Design review of a minibinder for the FMN reductase NtaB

Target, the bacterial FMN reductase (NADH) NtaB: MPITSDAFRSALRHFPAGVTIVTIKAGAEQHGLTVSAFTSVSPEPPLIMVCIDRRHSAHALLERPGATFAVNILRADQRALSDRFAYVKDEDRFAVGDWRTAATGAPILADALAWLDCTIYTRQSAGTHTLYIGEVQASHVPEPDVAPLIYWNRDYRALKLDCADEG

Starting binder, 79 residues: GYTRDELAYKFEDFLVEQLQEQGYDISVDFFEDKIMDVIFEDPDLAPLLEPDPEDPDRYSLSPKGQRAFEEFLREVERR

Folding the sequences together gives this model.
Amino acid sequence: MPITSDAFRSALRHFPAGVTIVTIKAGAEQHGLTVSAFTSVSPEPPLIMVCIDRRHSAHALLERPGATFAVNILRADQRALSDRFAYVKDEDRFAVGDWRTAATGAPILADALAWLDCTIYTRQSAGTHTLYIGEVQASHVPEPDVAPLIYWNRDYRALKLDCADEG
Amino acid sequence: GYTRDELAYKFEDFLVEQLQEQGYDISVDFFEDKIMDVIFEDPDLAPLLEPDPEDPDRYSLSPKGQRAFEEFLREVERR
């Protein structure tokens, strides 16, 4: 028998993750949500994966023909933006942040740690979620050597960069 | 009564539906502990919960919350 949801979540919260905002464009509509379920898949073709809860409105948008998405990897100082895309209601989430476009029309956070602009390569339903494999059409690292935003054990965490920062 | 964590886990589907009815679109898997913060800060959702009279760190469904949960359970049975 598989483990309970409690046991599953208890184990997974011990895996530290970078924080992303996944942004979506479908026709005239756009949306965004904070996601930590992100991984690289393949360098050739250049593929990544994000995992989206089917209860979230972003899922319906990603299911539309021609939908595209971007993954915006956050810097340590972008916690407020992370919170905004996780649970703000009744506001235009995009009213805060420097949002642009690159190859696919999906919103790009110009000052992210890094961003990956994707077309949907394939998708797969898996339990309560859909896995979206994106083929990366454009990418950028606006400012190297800045610290990432980390989420671990139910909270944001600071990452100390190398020995020079301790010194 | 239940701690904030126990509420979030025991009543997750219900609480997510209540949040969605109020216009929230929450990244639940990423911010599971933030669900309770959002609920306690929302004047339309906070009344669904009440503190345990014997333990201020524990909560239960209020009478309003219990009615909403019973309606939720009836809806689930129809699915």
């Amino acid at each position: 028998m598989p483990i309970t949801s409690d046991a599953f979540r208890s184990a997974l919260r011990h895996f530290p993750a970078g924080v992303t905002i996944v942004t979506i464009k479908a026709g005239a509509e756009q949306h965004g949500l904070t996601v930590s379920a992100f991984t690289s898949v393949s360098p050739e073709p250049p593929l990544i994966m994000v995992c989206i809860d089917r209860r979230h409105s972003a899922h319906a948008l990603l299911e539309r023909p021609g939908a595209t998405f971007a993954v915006n990897i956050l810097r340590a100082d972008q916690r407020a933006l992370s919170d905004r895309f996780a649970y703000v209601k009744d506001e235009d989430r995009f009213a805060v942040g420097d949002w642009r476009t690159a190859a696919t029309g999906a919103p790009i956070l110009a000052d992210a740690l890094a961003w990956l602009d994707c077309t949907i390569y394939t998708r797969q339903s898996a339990g309560t979620h859909t896995l979206y494999i994106g083929e990366v059409q454009a990418s950028h690292v606006p400012e190297p050597d800045v610290a990432p935003l980390i989420y671990w054990n139910r909270d944001y965490r600071a990452l100390k960069l190398d020995c020079a920062d301790e010194g | 009564g239940y701690t904030r964590d126990e509420l979030a886990y025991k009543f997750e589907d219900f609480l997510v539906e209540q949040l969605q009815e109020q216009g929230y679109d929450i990244s639940v898997d990423f911010f599971e502990d933030k669900i309770m913060d959002v609920i306690f800060e929302d004047p339309d959702l906070a009344p669904l919960l009440e503190p345990d009279p014997e333990d201020p760190d524990r909560y239960s469904l209020s009478p309003k919350g219990q009615r909403a949960f019973e309606e939720f359970l009836r809806e689930v049975e129809r699915r």

The site combined strand residues such as Val19, Thr34 and Tyr151 with a helical stretch around Ala86 and Tyr87 and charged residues including Arg13, Arg55, Lys89 and Arg154. The starting binder laid the loop from Tyr24 to Phe30 across it, with a helix on either side. All structures and binding effects here were computed, not measured. Each design was compared with its parent, the best design up to that point.

The first design carried D13E+V28N and was predicted to bind more loosely than the parent. Binder Asp13 had formed a salt bridge with target Arg55, which binder Val28 only grazed. The new complex could not be modelled reliably, so neither change could be singled out.

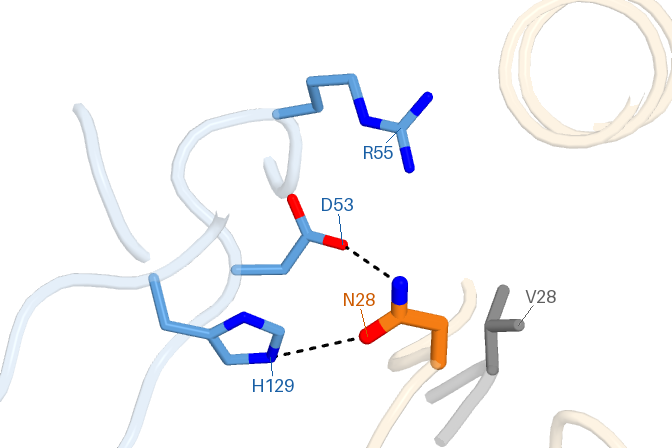
V28N near target Asp53, Arg55 and His129, with the old side chain gray, the new one orange and target residues blue. These views use one predicted model apiece and draw its polar contacts as dashes; the text follows the consensus of the predictions, so the two can differ.

The predicted verdict on I26T was reduced binding. Ile26, in the binder's loop, had rested against target Tyr87, whereas threonine only brushed His56, Ala86 and Tyr87. Neighbouring Ser27 also lost its backbone hydrogen bond with target Ala86. The smaller, more polar side chain probably covered the aromatic ring less well.

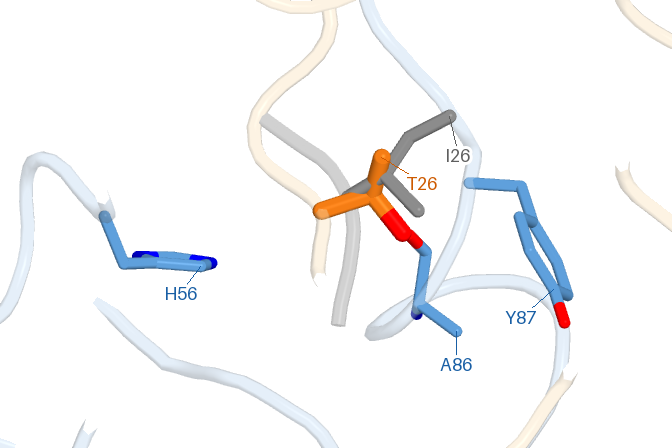
I26T with target His56, Ala86 and Tyr87.

On the prediction, D25H made binding about the same. The loop aspartate had hydrogen-bonded to target His31 and Ser57, and through its backbone to His56 and Arg93. Histidine gave up His56 but kept bonds to Ser57 and Arg93 and leaned against His31, suggesting that a negative charge was dispensable here. The parent was retained.

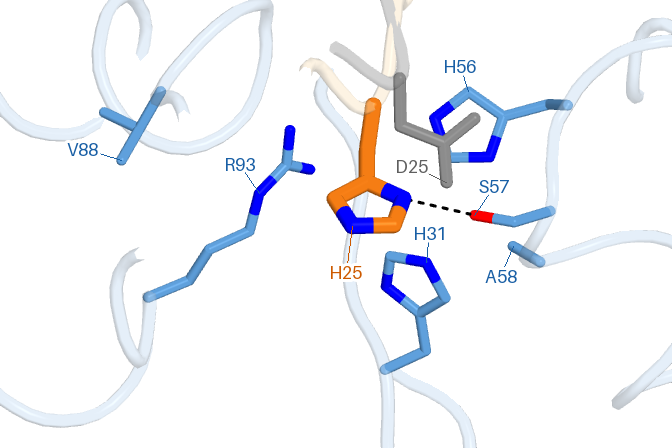
D25H with target His31, His56, Ser57 and Arg93.

For D13E+D42W, the computation gave much weaker binding. Binder Asp13 and Asp42 had paired with target Arg55 and Lys89 respectively, and tryptophan could not supply such a salt bridge. No reliable binding arrangement emerged. This had now happened with both designs containing D13E, which cast suspicion on that change without isolating it.

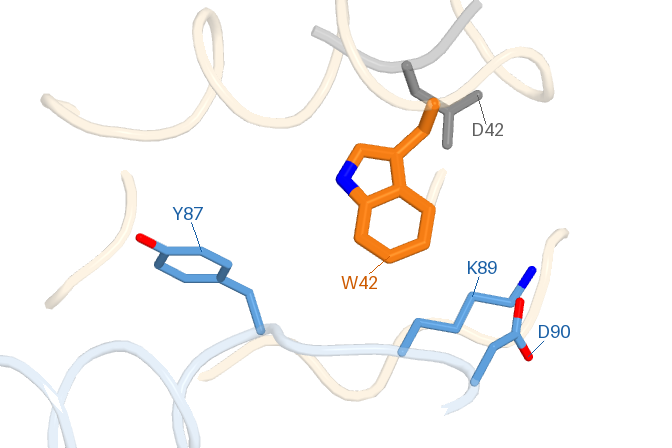
D42W with target Tyr87, Lys89 and Asp90.

A8I+D33R gave a binder predicted to be tighter than the parent. Position 8, in the first helix, made no lasting target contact before or after. In the second helix, Asp33 had merely lain against target Arg154, while arginine formed salt bridges with Asp83 and Asp155 and ran alongside Tyr151, Arg154 and Tyr156. A long, positive side chain plausibly suited this acidic and aromatic patch, although the two changes were not separated. In the binder's loop, Asp29 also gained a bond to the target Ser36 backbone and left the like charge of Asp53. This design became the parent.

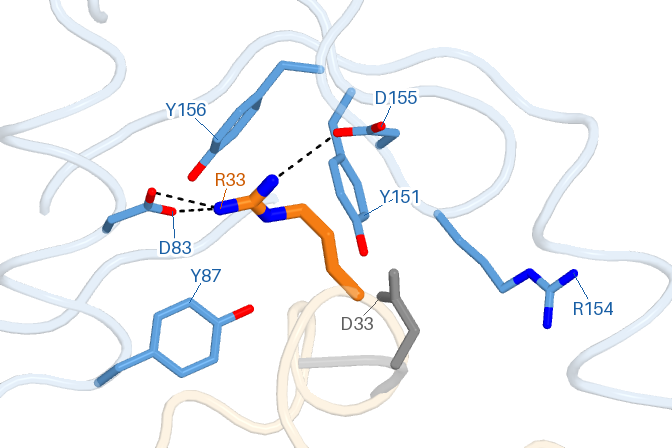
D33R with target Asp83, Tyr151, Arg154, Asp155 and Tyr156.

The computed verdict on S27N was reduced binding. The loop serine had hydrogen-bonded to the backbones of target Thr34 and Phe85, while its own backbone paired with Ala86. Asparagine kept only the Thr34 bond, and binder Asp29 lost its hold on target Ser36. The larger amide may have been too bulky to sit so close to the target's main chain.

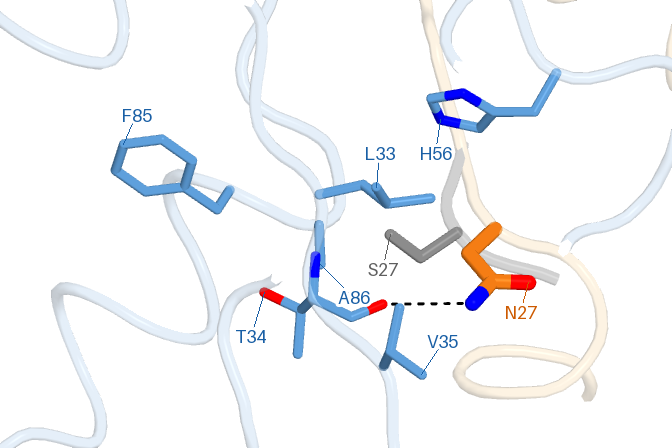
S27N with target Thr34, Phe85 and Ala86.

By the prediction, E12Y+F30Y made binding weaker. Glu12, in the first helix, had formed salt bridges with target Arg9 and Arg55, but tyrosine only rested against Arg9. Loop residue Phe30 had nestled among target Val19, Thr34, Val35, Ser36, Tyr151 and Tyr156, and its replacement retained just Ser36 and Tyr151. Either the lost charge or a hydroxyl added in a snug pocket could have been responsible.

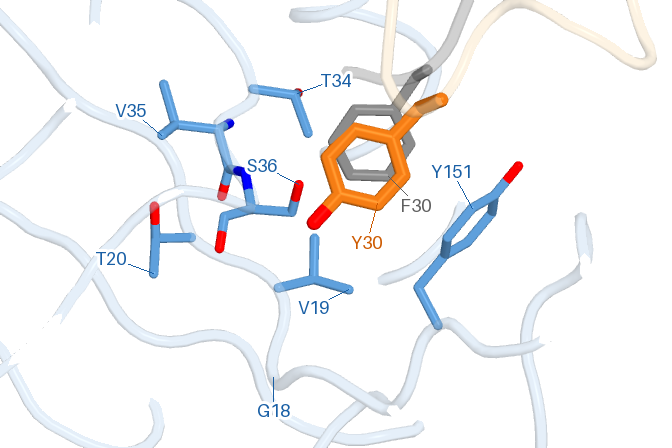
F30Y with target Val19, Thr34, Val35, Ser36 and Tyr151.

Computed binding for P47K was much weaker. Neither residue, in a later binder loop, touched the target consistently, so direct contacts did not explain the drop. Binder Ser27, Val28 and Asp29 nevertheless lost contacts with target Phe85, Asp53 and Ser36. Proline restricts the backbone and may have helped maintain the binder's shape.

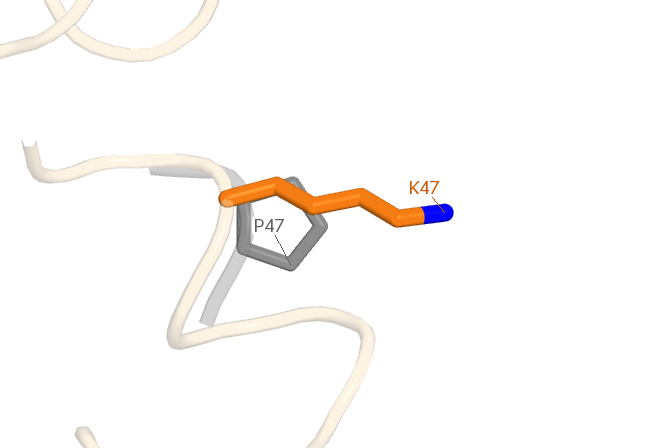
P47K, with no target residue close enough to be drawn.

With D29S, the modelled binder was much looser than the parent. The loop aspartate had hydrogen-bonded to target Ser36 and to the backbones of Ser36 and Ala37. Serine made only a glancing contact with His129, and binder Ser27 lost its bonds to target Thr34 and Phe85. A carboxylate is a good acceptor for backbone amides, and this one probably anchored the surrounding loop.

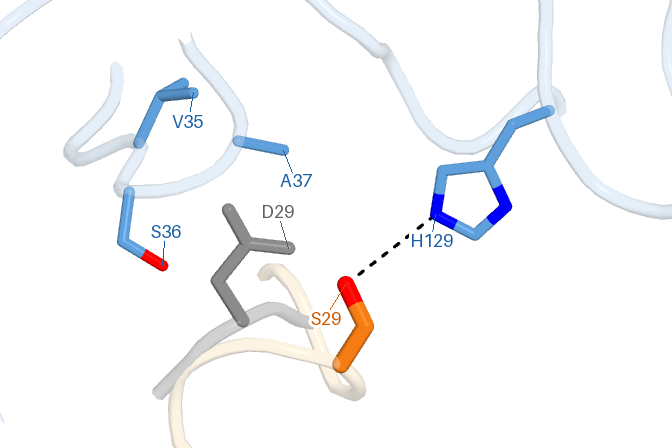
D29S with target Ser36, Ala37 and His129.

The verdict predicted for R33Q was reduced binding. Glutamine kept contact with target Arg154 but lost the salt bridges to Asp83 and Asp155 and the contacts with Tyr151 and Tyr156. With Ile8 still present, this showed that the arginine itself mattered in the model, probably through both charge and reach.

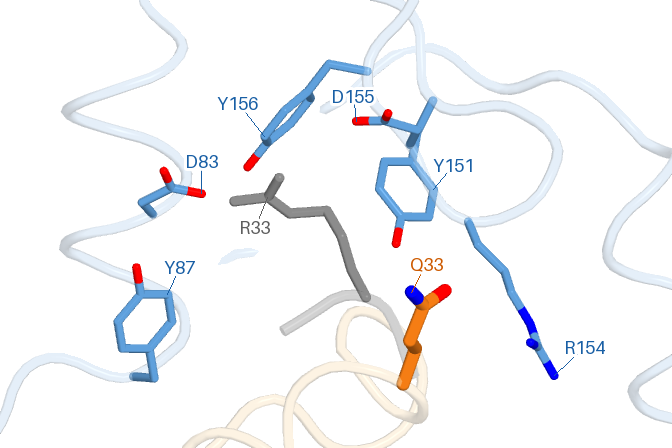
R33Q with target Asp83, Tyr151, Arg154, Asp155 and Tyr156.

According to the prediction, D5Y+S27F weakened binding. In the first helix, Tyr5 still touched target Arg154 but could not reproduce the aspartate's salt bridge. Phe27 lay against target Val35 and Asp53, having lost the serine's bonds to Thr34, Phe85 and Ala86. Both changes removed polar interactions, and their shares of the loss were unresolved.

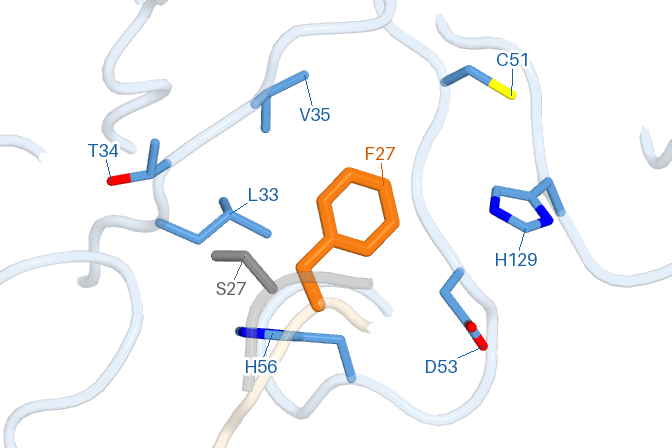
S27F with target Thr34, Val35, Asp53 and His56.

S27D was computed to give weaker binding. Aspartate only skimmed target Thr34, Ser36, Ala37 and His56, without the serine's hydrogen bonds, and binder Asp25 lost bonds to target His56 and Arg93. Asparagine, phenylalanine and aspartate had all lost the backbone pairing with Ala86, consistent with a space that suited only a small residue.

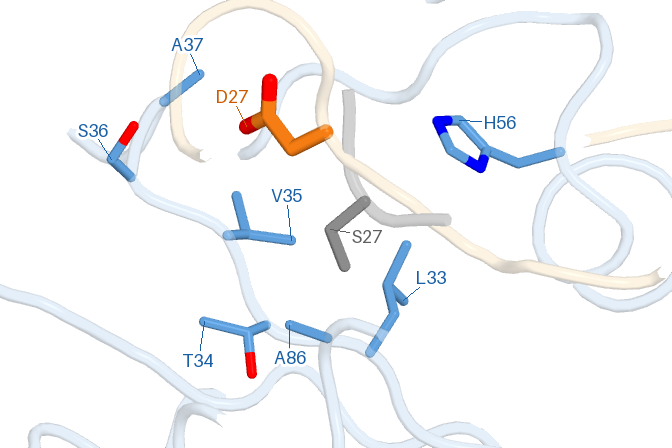
S27D with target Thr34, Ser36, Ala37, His56 and Ala86.

The design with D13N+R33Q was a looser binder than the parent in the model. Binder Asn13 exchanged the salt bridge to target Arg55 for a hydrogen bond, and Gln33 again touched only Arg154. Since R33Q alone had already lowered predicted binding, the effect of D13N remained uncertain.

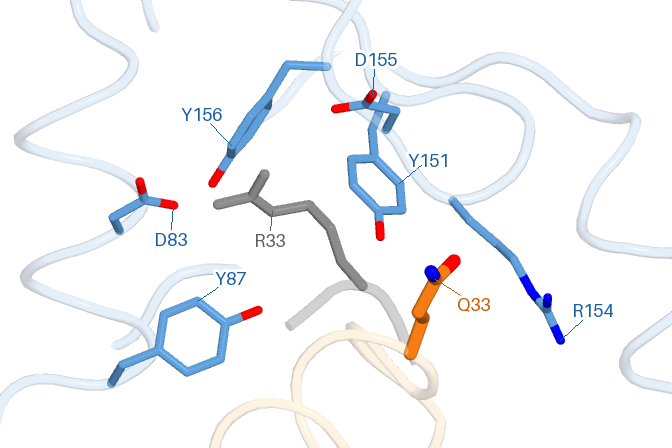
R33Q with target Asp83, Tyr151, Arg154, Asp155 and Tyr156.

For I35L, the predicted verdict was improved binding. Ile35, in the second helix, had no lasting target contact, and leucine only grazed target Tyr87. However, binder Lys34 gained a backbone hydrogen bond to Tyr87, and Val38 came to rest against it. The different branching of leucine may have settled the helix against that residue. I35L was carried forward.

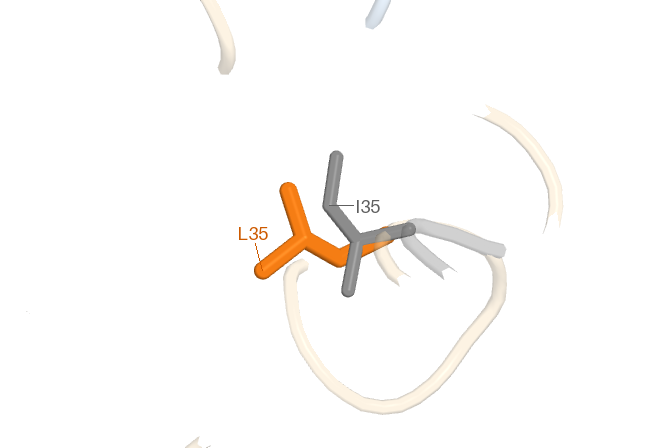
I35L, with no target residue close enough to be drawn.

On this parent, I26T was predicted to make binding much weaker. Threonine hydrogen-bonded to the backbone of target Ala86 but gave up the isoleucine's contact with Tyr87. Both tests of this change therefore suggested that a hydrophobic contact with the ring was worth more than anything the hydroxyl offered.

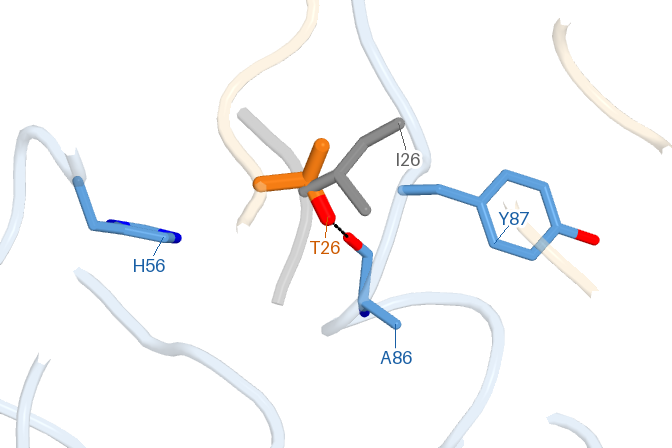
I26T with target His56, Ala86 and Tyr87.

The computation for L49I gave tighter binding. This binder strand position had no steady target contact with either residue. Elsewhere, binder Asp5 gained a salt bridge with target Arg13 and Glu32 gained one with Arg154, while Tyr9 lost its bond to Arg13 and Glu12 its bridge to Arg9. Isoleucine favors strands and may have steadied the fold, but the contacts did not establish a cause. The change was kept.

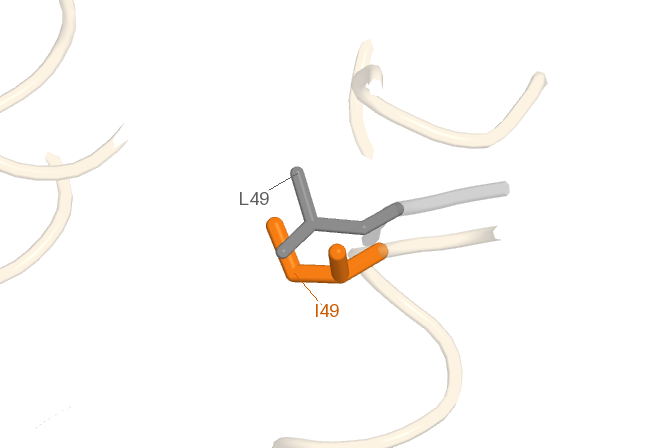
L49I, with no target residue close enough to be drawn.

The best design overall carried A8I+D33R+I35L+L49I. It was predicted to bind far better than the starting binder, with a confidently modelled interface.

Final binder: GYTRDELIYKFEDFLVEQLQEQGYDISVDFFERKLMDVIFEDPDLAPLIEPDPEDPDRYSLSPKGQRAFEEFLREVERR

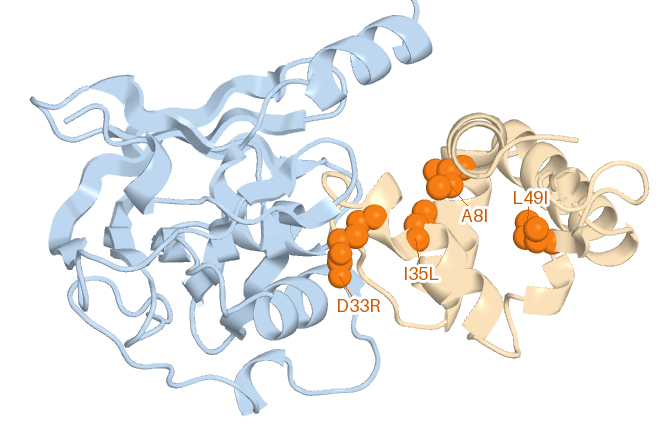
The final complex, with the target pale blue, the binder pale orange and side chains that differ from the start as orange spheres.

The predictions favored a binder whose loop fitted closely against the target's backbone, with hydrophobic Ile26 on target Tyr87, small Ser27 beside Thr34 and Ala86, and the carboxylate of Asp29 at Ser36 and Ala37. Binder Phe30 filled the pocket around Val19, Tyr151 and Tyr156, though it was never varied alone, and position 25 accepted histidine as well as aspartate. Beside the loop, the predictions favored arginine at 33, reaching target Asp83 and Asp155. Acidic binder residues at 5, 12, 13, 32 and 42 met the target's arginines and Lys89, but their individual worth was untested. Away from the main contacts, Leu35, Pro47 and Ile49 were preferred. The changes to avoid, on these predictions, were threonine at 26, larger residues at 27, serine at 29, glutamine at 33 and lysine at 47, with glutamate at 13 also suspect.